Designing a nanobody against a lipoprotein-sorting protein

A tryptophan sits on a stretch of β-sheet, with greasy side chains and a scattering of charges around it. This is the site our nanobody faces on an outer membrane lipoprotein-sorting protein from Terrabacteria group bacterium ANGP1, possibly one domain of a larger protein. Every structure and binding effect here is predicted by computer rather than measured at the bench.

Target: MAAAAAMMVAVGLPGERAAAQVPSPDEIIARVSEASASISGIADAAFKLWIKKPVTERPNCVFSGTLRLDQGRQTLTVEERTAGTFCWAVNQYVVGRLFEASEPVGAFLSRFDLTVLGQKLVDDDRYYLVQGKARDPKNNPRGLIAWIDYDRGLVIDGTLQYGWGTIDAEQRYSLINGVWVLTEQVLHSAKFDATLDASYSNFRFASP

Starting nanobody: EVQLVESGGGLVQAGGSLRLSCVASGINISSSWLAWYRQPPGNERDWVATIGRRITAEADSVKGRFTVSRDNAKNTLYLQMNSLEPEDTATYYCWDITREIWGQGTLVTVSS

Here is the predicted structure of the unmutated complex.
Amino acid sequence: MAAAAAMMVAVGLPGERAAAQVPSPDEIIARVSEASASISGIADAAFKLWIKKPVTERPNCVFSGTLRLDQGRQTLTVEERTAGTFCWAVNQYVVGRLFEASEPVGAFLSRFDLTVLGQKLVDDDRYYLVQGKARDPKNNPRGLIAWIDYDRGLVIDGTLQYGWGTIDAEQRYSLINGVWVLTEQVLHSAKFDATLDASYSNFRFASP
Amino acid sequence: EVQLVESGGGLVQAGGSLRLSCVASGINISSSWLAWYRQPPGNERDWVATIGRRITAEADSVKGRFTVSRDNAKNTLYLQMNSLEPEDTATYYCWDITREIWGQGTLVTVSS
Repeated sequence: MAAAAAMMVAVGLPGERAAAQVPSPDEIIARVSEASASISGIADAAFKLWIKKPVTERPNCVFSGTLRLDQGRQTLTVEERTAGTFCWAVNQYVVGRLFEASEPVGAFLSRFDLTVLGQKLVDDDRYYLVQGKARDPKNNPRGLIAWIDYDRGLVIDGTLQYGWGTIDAEQRYSLINGVWVLTEQVLHSAKFDATLDASYSNFRFASP
Repeated sequence: EVQLVESGGGLVQAGGSLRLSCVASGINISSSWLAWYRQPPGNERDWVATIGRRITAEADSVKGRFTVSRDNAKNTLYLQMNSLEPEDTATYYCWDITREIWGQGTLVTVSS
């Protein structure tokens, strides 16, 4: 849960190497790590989360507030939420934990044995499809699939594979103040029959 | 029970076209990462194409000739193969990457 919601922000570095060679897993991890480390200039942002379920016994939940970033640590403060016992529980046990347990994306990827399954040029960027299997079989998630913009070091789409099921992720980025910033994220879980939409806005950058 | 069943293979002359199908049962493929692989006689399996929720990617050797797609209502993955060459001769497999399930394969033979 927490790893799938992690904010991944990166700055692309064009023209890094001339060779048309498939990068090794270590090179992919290094590139994503380098890109995610460049977010140190972002101090905070506004967030809004929507949890959507089919009509059953559970209402939809909406949460909004402030996401603070301090030296790679993320703090999410919920300022408004949908009323009720269910959304209170979701806030306490899910939303409050999403970013506290987050780790840098490079460290997360290093827990897996990665294989490059395919590649594609998209708008002159090299994209790679990566499958990972957890090095420690006791760990969750046990596996992942990620569509990665290598030249910018961004994770675009992916799936986290847990023992209980999967979480699918779509991530959209915008260029703000020279930095590619995650602005929209859609997470889907068939197990929980639920979708979480996230948007991030009003980014504040640390003063020079 | 979860199964992937390929069909549509056969003998075709060079320059011809075939469409392969992979019908899934016991699972809903709409959110799966799905792939086509092929195994030429006496060789290892090679990646051909992958489809996710928003993206497709094809191997350079088939780019512009092969197109991967899916029909979520029919729970079916497709591979449209055009401008076939003898080098495309192989057993073609579908693979649900998310669940790590392989189909049984369908043979494509391209004659010169």

Numbering runs sequentially along each chain, without an antibody numbering scheme. At the start, the nanobody's W33 in CDR1 rests on target L129, I145 and D157, while CDR2 lies by the target's tryptophan, W147. Each design mutates the incumbent, the best sequence so far, and is compared with it.

1. Q: In the nanobody's CDR3, E100 only grazes target Q131 and K133. What does E100Q do? A: It is predicted to impair binding. Q100 finds no lasting partner, and the nanobody's T98 loses its backbone hydrogen bond to target Q161. The negative charge may be useful near K133 even without close contact. E100 stays.

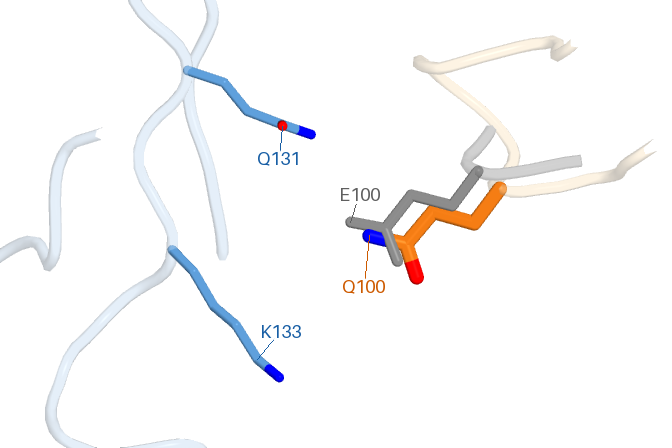
E100Q beside target Q131 and K133, with the old side chain gray, the new one orange and target residues blue. Only one of the repeated predictions is pictured each time, with dashes for its possible hydrogen bonds; some don't hold up in repeat predictions, and the text doesn't count them.

2. Q: I97, also in CDR3, lies against target L117 and I145. How does I97M fare? A: Predicted binding is about the same, so I97 remains. Methionine keeps I145, gives up L117 and makes a backbone hydrogen bond to target Q161. This greasy patch seems to accept either hydrophobic shape.

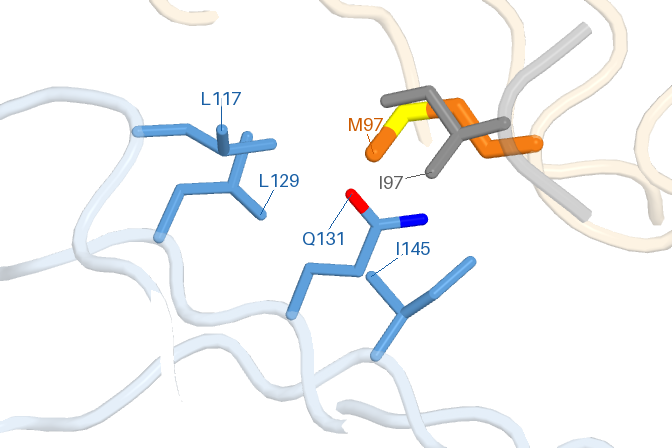
I97M with target L117, L129, Q131 and I145.

3. Q: I55 in CDR2 leans on target W147. What happens with its isomer, in I55L? A: The mutation is predicted to improve binding, and this design becomes the incumbent. Leucine branches farther from the backbone and reaches target Y127 as well as W147, which plausibly gives a better fit against the rings. The pose also shifts: the nanobody's K63 and T98 gain hydrogen bonds involving target Q119 and T166, while its W33 loses contacts with L129 and T159. The benefit may therefore not be purely local.

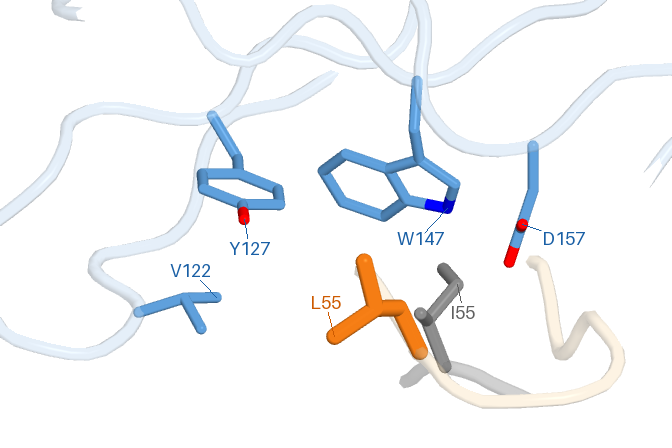
I55L among target V122, Y127, W147 and D157.

4. Q: R99 in CDR3 rests against A190, in a target loop. What comes of R99T? A: It is expected to hurt badly, and R99 is kept. Threonine has no stable contact with the target, and CDR2 loses hydrogen bonds to target Q171 and K120. Arginine's reach may help hold the pose, though the lost contact with A190 hardly explains so large an effect.

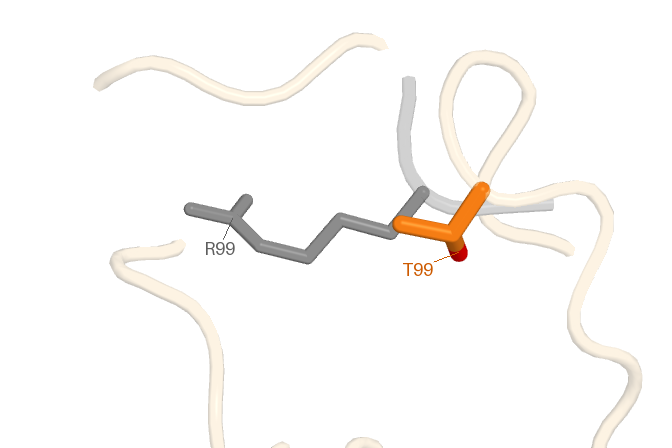
R99T, with the old binder laid onto the new pose and no target residue near enough to draw.

5. Q: G52 in CDR2 has no consistent contact with the target. What if it gains a side chain, through G52T? A: This is expected to help, and T52 joins L55 in the incumbent. The threonine only brushes target W147, so contacts say little about why. A small side chain may fill spare room or steady a loop that glycine leaves flexible.

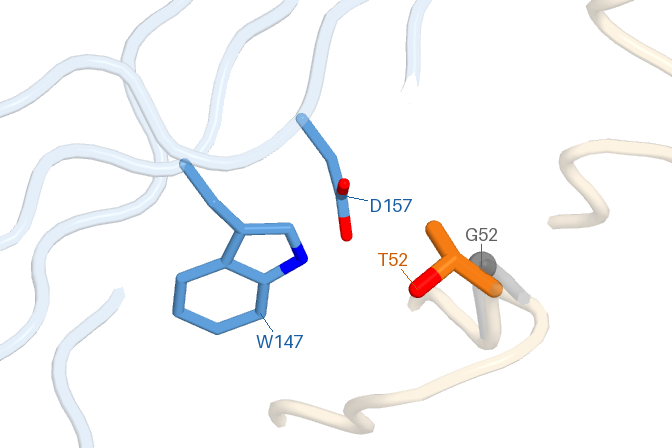
G52T near target W147 and D157.

6. Q: T56 in CDR2 hydrogen-bonds to target K120 through both backbone and side chain. Where does T56D lead? A: The design is predicted to improve binding and takes over as the incumbent. D56 forms a salt bridge with K120, and the nanobody's T52 now hydrogen-bonds to target W147. An acid suits a neighboring lysine, but the gain could also come from the loop settling differently once the branched threonine is gone.

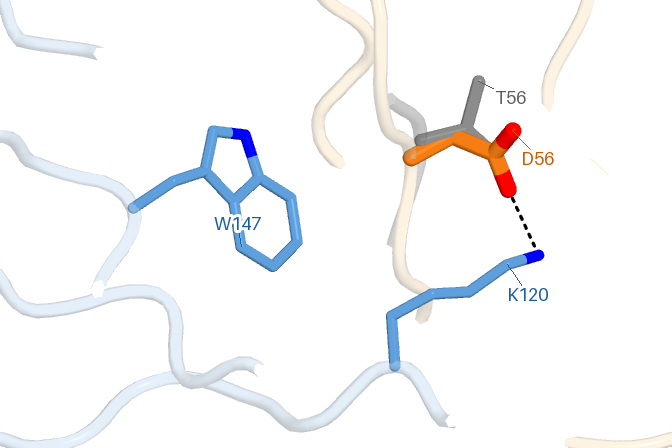
T56D with target K120 and W147.

7. Q: The nanobody's L55 sits against target Y127 and W147. What is the effect of L55G? A: Removing the side chain is predicted to impair binding severely, so leucine stays. Glycine makes only glancing contact with target K120 and W147, and the neighboring R54 loses a hydrogen bond to the backbone of target I156. The aromatic patch appears to need a hydrophobic side chain to cover it.

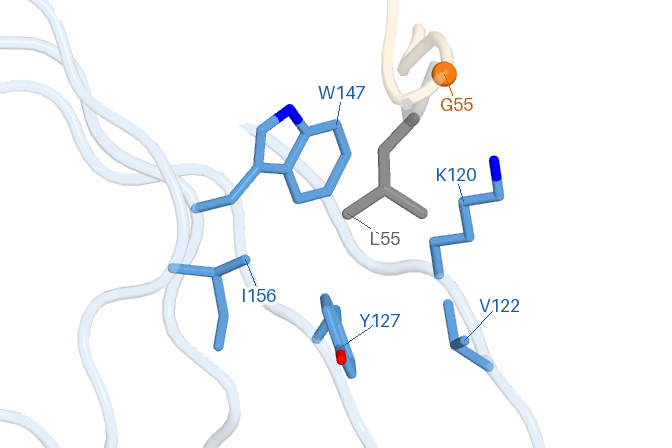
L55G amid target K120, V122, Y127, W147 and I156.

8. Q: T98 in CDR3 both nestles against and hydrogen-bonds to target D168, while its backbone bonds to T166. How does T98A turn out? A: A large loss of binding is predicted, and the incumbent stands. Alanine preserves the backbone bond but loses both interactions with D168. Threonine's hydroxyl, its bulk or both could be what matters.

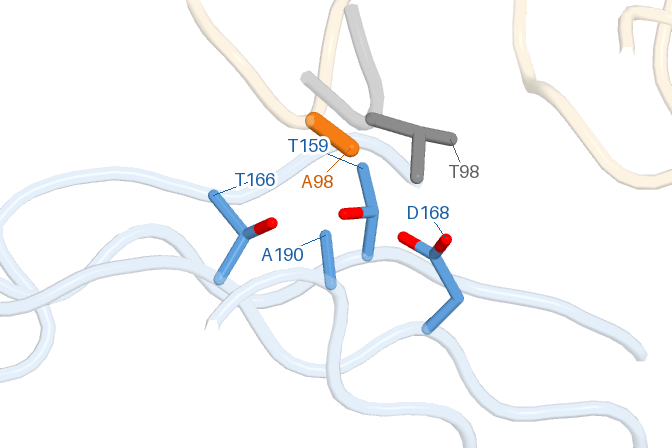
T98A with target T159, T166, D168 and A190.

9. Q: Valine has threonine's shape without the hydroxyl that bonds to target D168. What about T98V? A: It is expected to hurt, though less than alanine, and T98 is retained. V98 presses against target T166 and D168 but hydrogen-bonds to neither. Taken together, the two designs suggest that shape does part of the work and the hydroxyl adds to it.

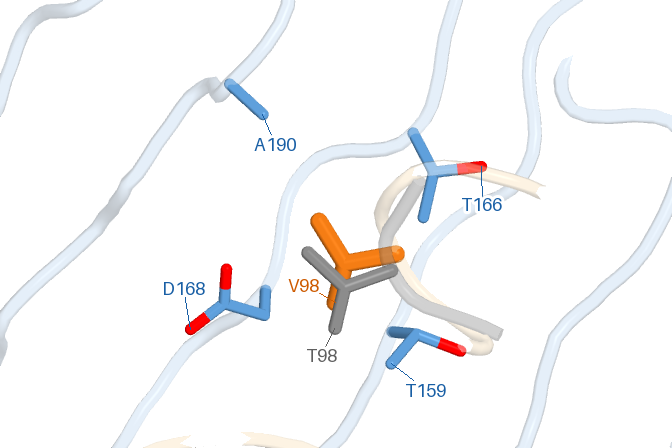
T98V with target T159, T166, D168 and A190.

10. Q: R54 in CDR2 forms a salt bridge with target D157, hydrogen-bonds to the backbones of I156 and Q171, and lies against the like-charged R172. What does R54S change? A: The mutation is predicted to impair binding and is dropped. Serine manages a hydrogen bond to D157 but loses the rest, and the nanobody's T52 no longer bonds to target W147. Arginine's long reach and charge pairing apparently outweigh any repulsion from R172.

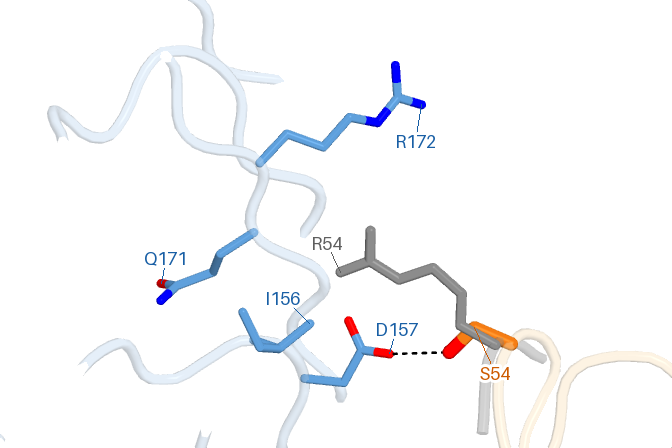
R54S near target I156, D157, Q171 and R172.

11. Q: The nanobody's T52 hydrogen-bonds to target W147. How does T52I compare? A: It is expected to hurt greatly, leaving threonine in place. No reliable pose emerges, so the new contacts cannot be read. Isoleucine is larger and has no hydroxyl. Since even glycine allows a pose here, crowding is a plausible cause.

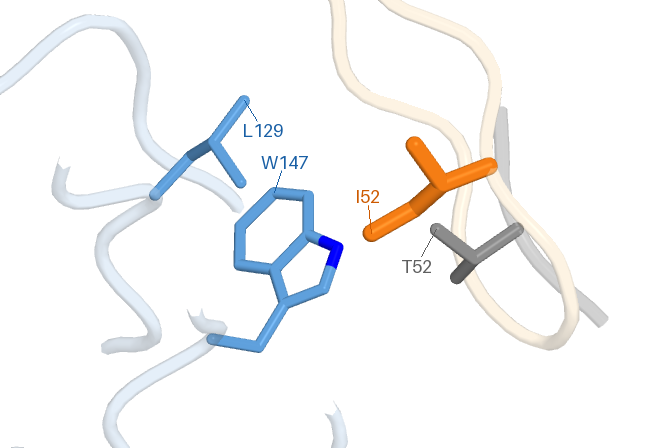
T52I beside target L129 and W147.

12. Q: S31 in CDR1 is now only in slight contact with target D168. What follows from S31E? A: Predicted binding hardly moves, and S31 is kept. Glutamate likewise just skims D168. The position is probably exposed enough for the two acids to stay out of each other's way.

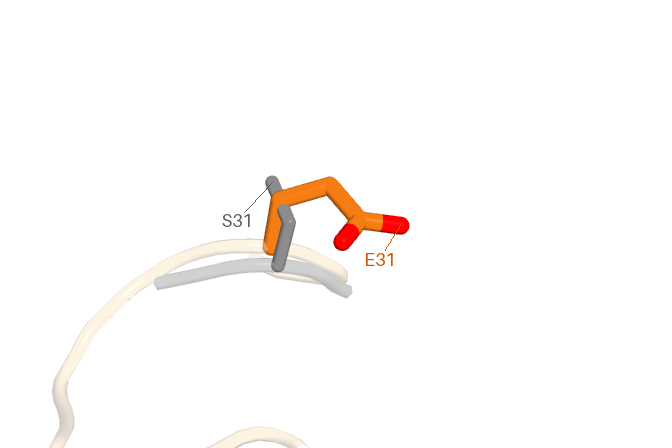
S31E, with no target residue close enough to be drawn.

13. Q: The nanobody's D56 makes a salt bridge with target K120. What does D56S do? A: It is expected neither to help nor to hurt appreciably, so the incumbent keeps D56. Serine has only faint contact with target K120 and W147, which suggests the salt bridge is dispensable. The earlier gain from T56D may owe more to removing threonine than to adding charge.

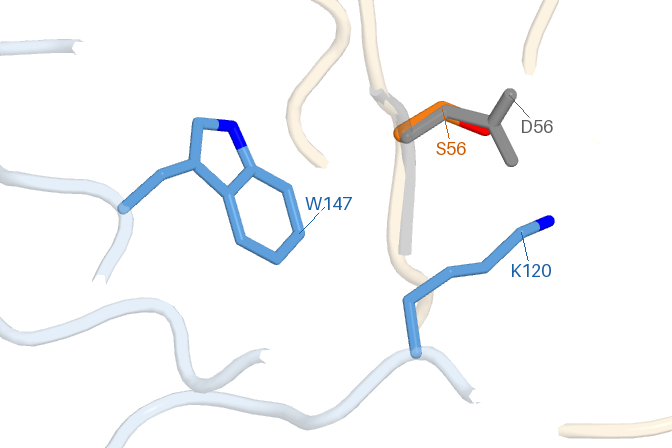
D56S with target K120 and W147.

14. Q: R53 in CDR2 lies along target E170 and forms a salt bridge with it, close to the positive R172. How does R53K go? A: The prediction is essentially unchanged, and R53 stays. Lysine keeps both the packing and the salt bridge, and no longer sits close to R172. Either long, positive side chain seems to satisfy E170.

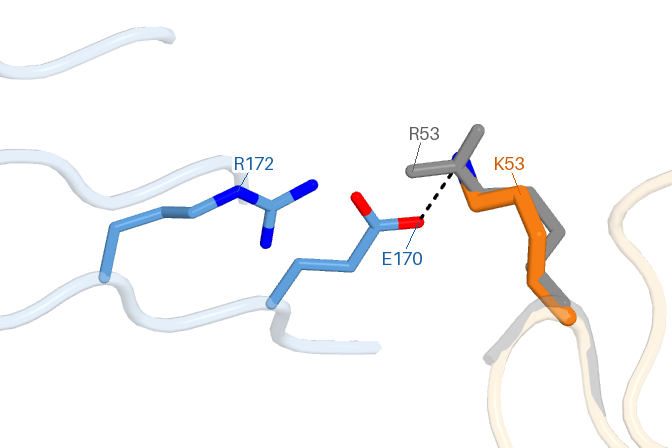
R53K near target E170 and R172.

15. Q: A57 in CDR2 tucks against target W147. What happens with A57Y? A: Tyrosine is predicted to impair binding sharply, and alanine is retained. Y57 contacts target K120 as well as W147, but the nanobody's T50 comes away from target L129 and its T52 loses the hydrogen bond to W147. The large ring probably pushes the rest of CDR2 out of position.

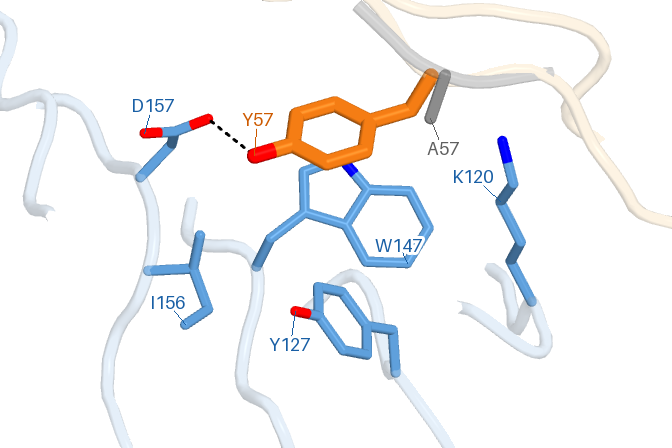
A57Y, with the old binder laid onto the new pose, among target K120, Y127, W147, I156 and D157.

The best design overall is the one from step 6, carrying G52T/I55L/T56D. It is predicted to bind far better than the starting nanobody, and its interface is modelled with confidence.

Final nanobody: EVQLVESGGGLVQAGGSLRLSCVASGINISSSWLAWYRQPPGNERDWVATITRRLDAEADSVKGRFTVSRDNAKNTLYLQMNSLEPEDTATYYCWDITREIWGQGTLVTVSS

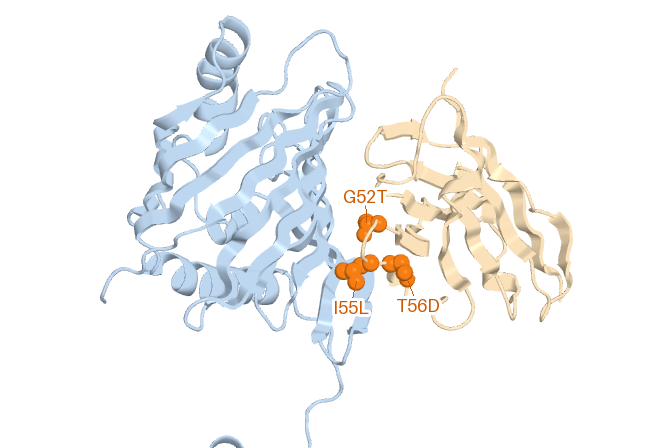
The final complex, with the target pale blue, the nanobody pale orange and the side chains that differ from the start as orange spheres.

So what does this target want? The predictions favor a close fit around its W147: a leucine at nanobody position 55 that also reaches Y127, a small hydrogen-bonding threonine at 52 and a compact alanine at 57. The nanobody's W33, W47 and T50 cover the adjoining sheet, including target L117, L129 and I145, although no design tests those positions.

Among the polar contacts, the predictions favor arginine at nanobody position 54 for target D157 and the nearby backbone, and threonine at 98 for D168. They also prefer to keep R99 and E100 in CDR3, the latter pairing with target R142 in the final model. There is more freedom elsewhere in the nanobody: arginine or lysine at 53, aspartate or serine at 56, isoleucine or methionine at 97, and serine or glutamate at 31.

The changes to avoid, by these predictions, are added bulk at 52 or 57, stripping the side chain from 55, shortening the arginines at 54 or 99, losing the hydroxyl at 98 and neutralizing 100.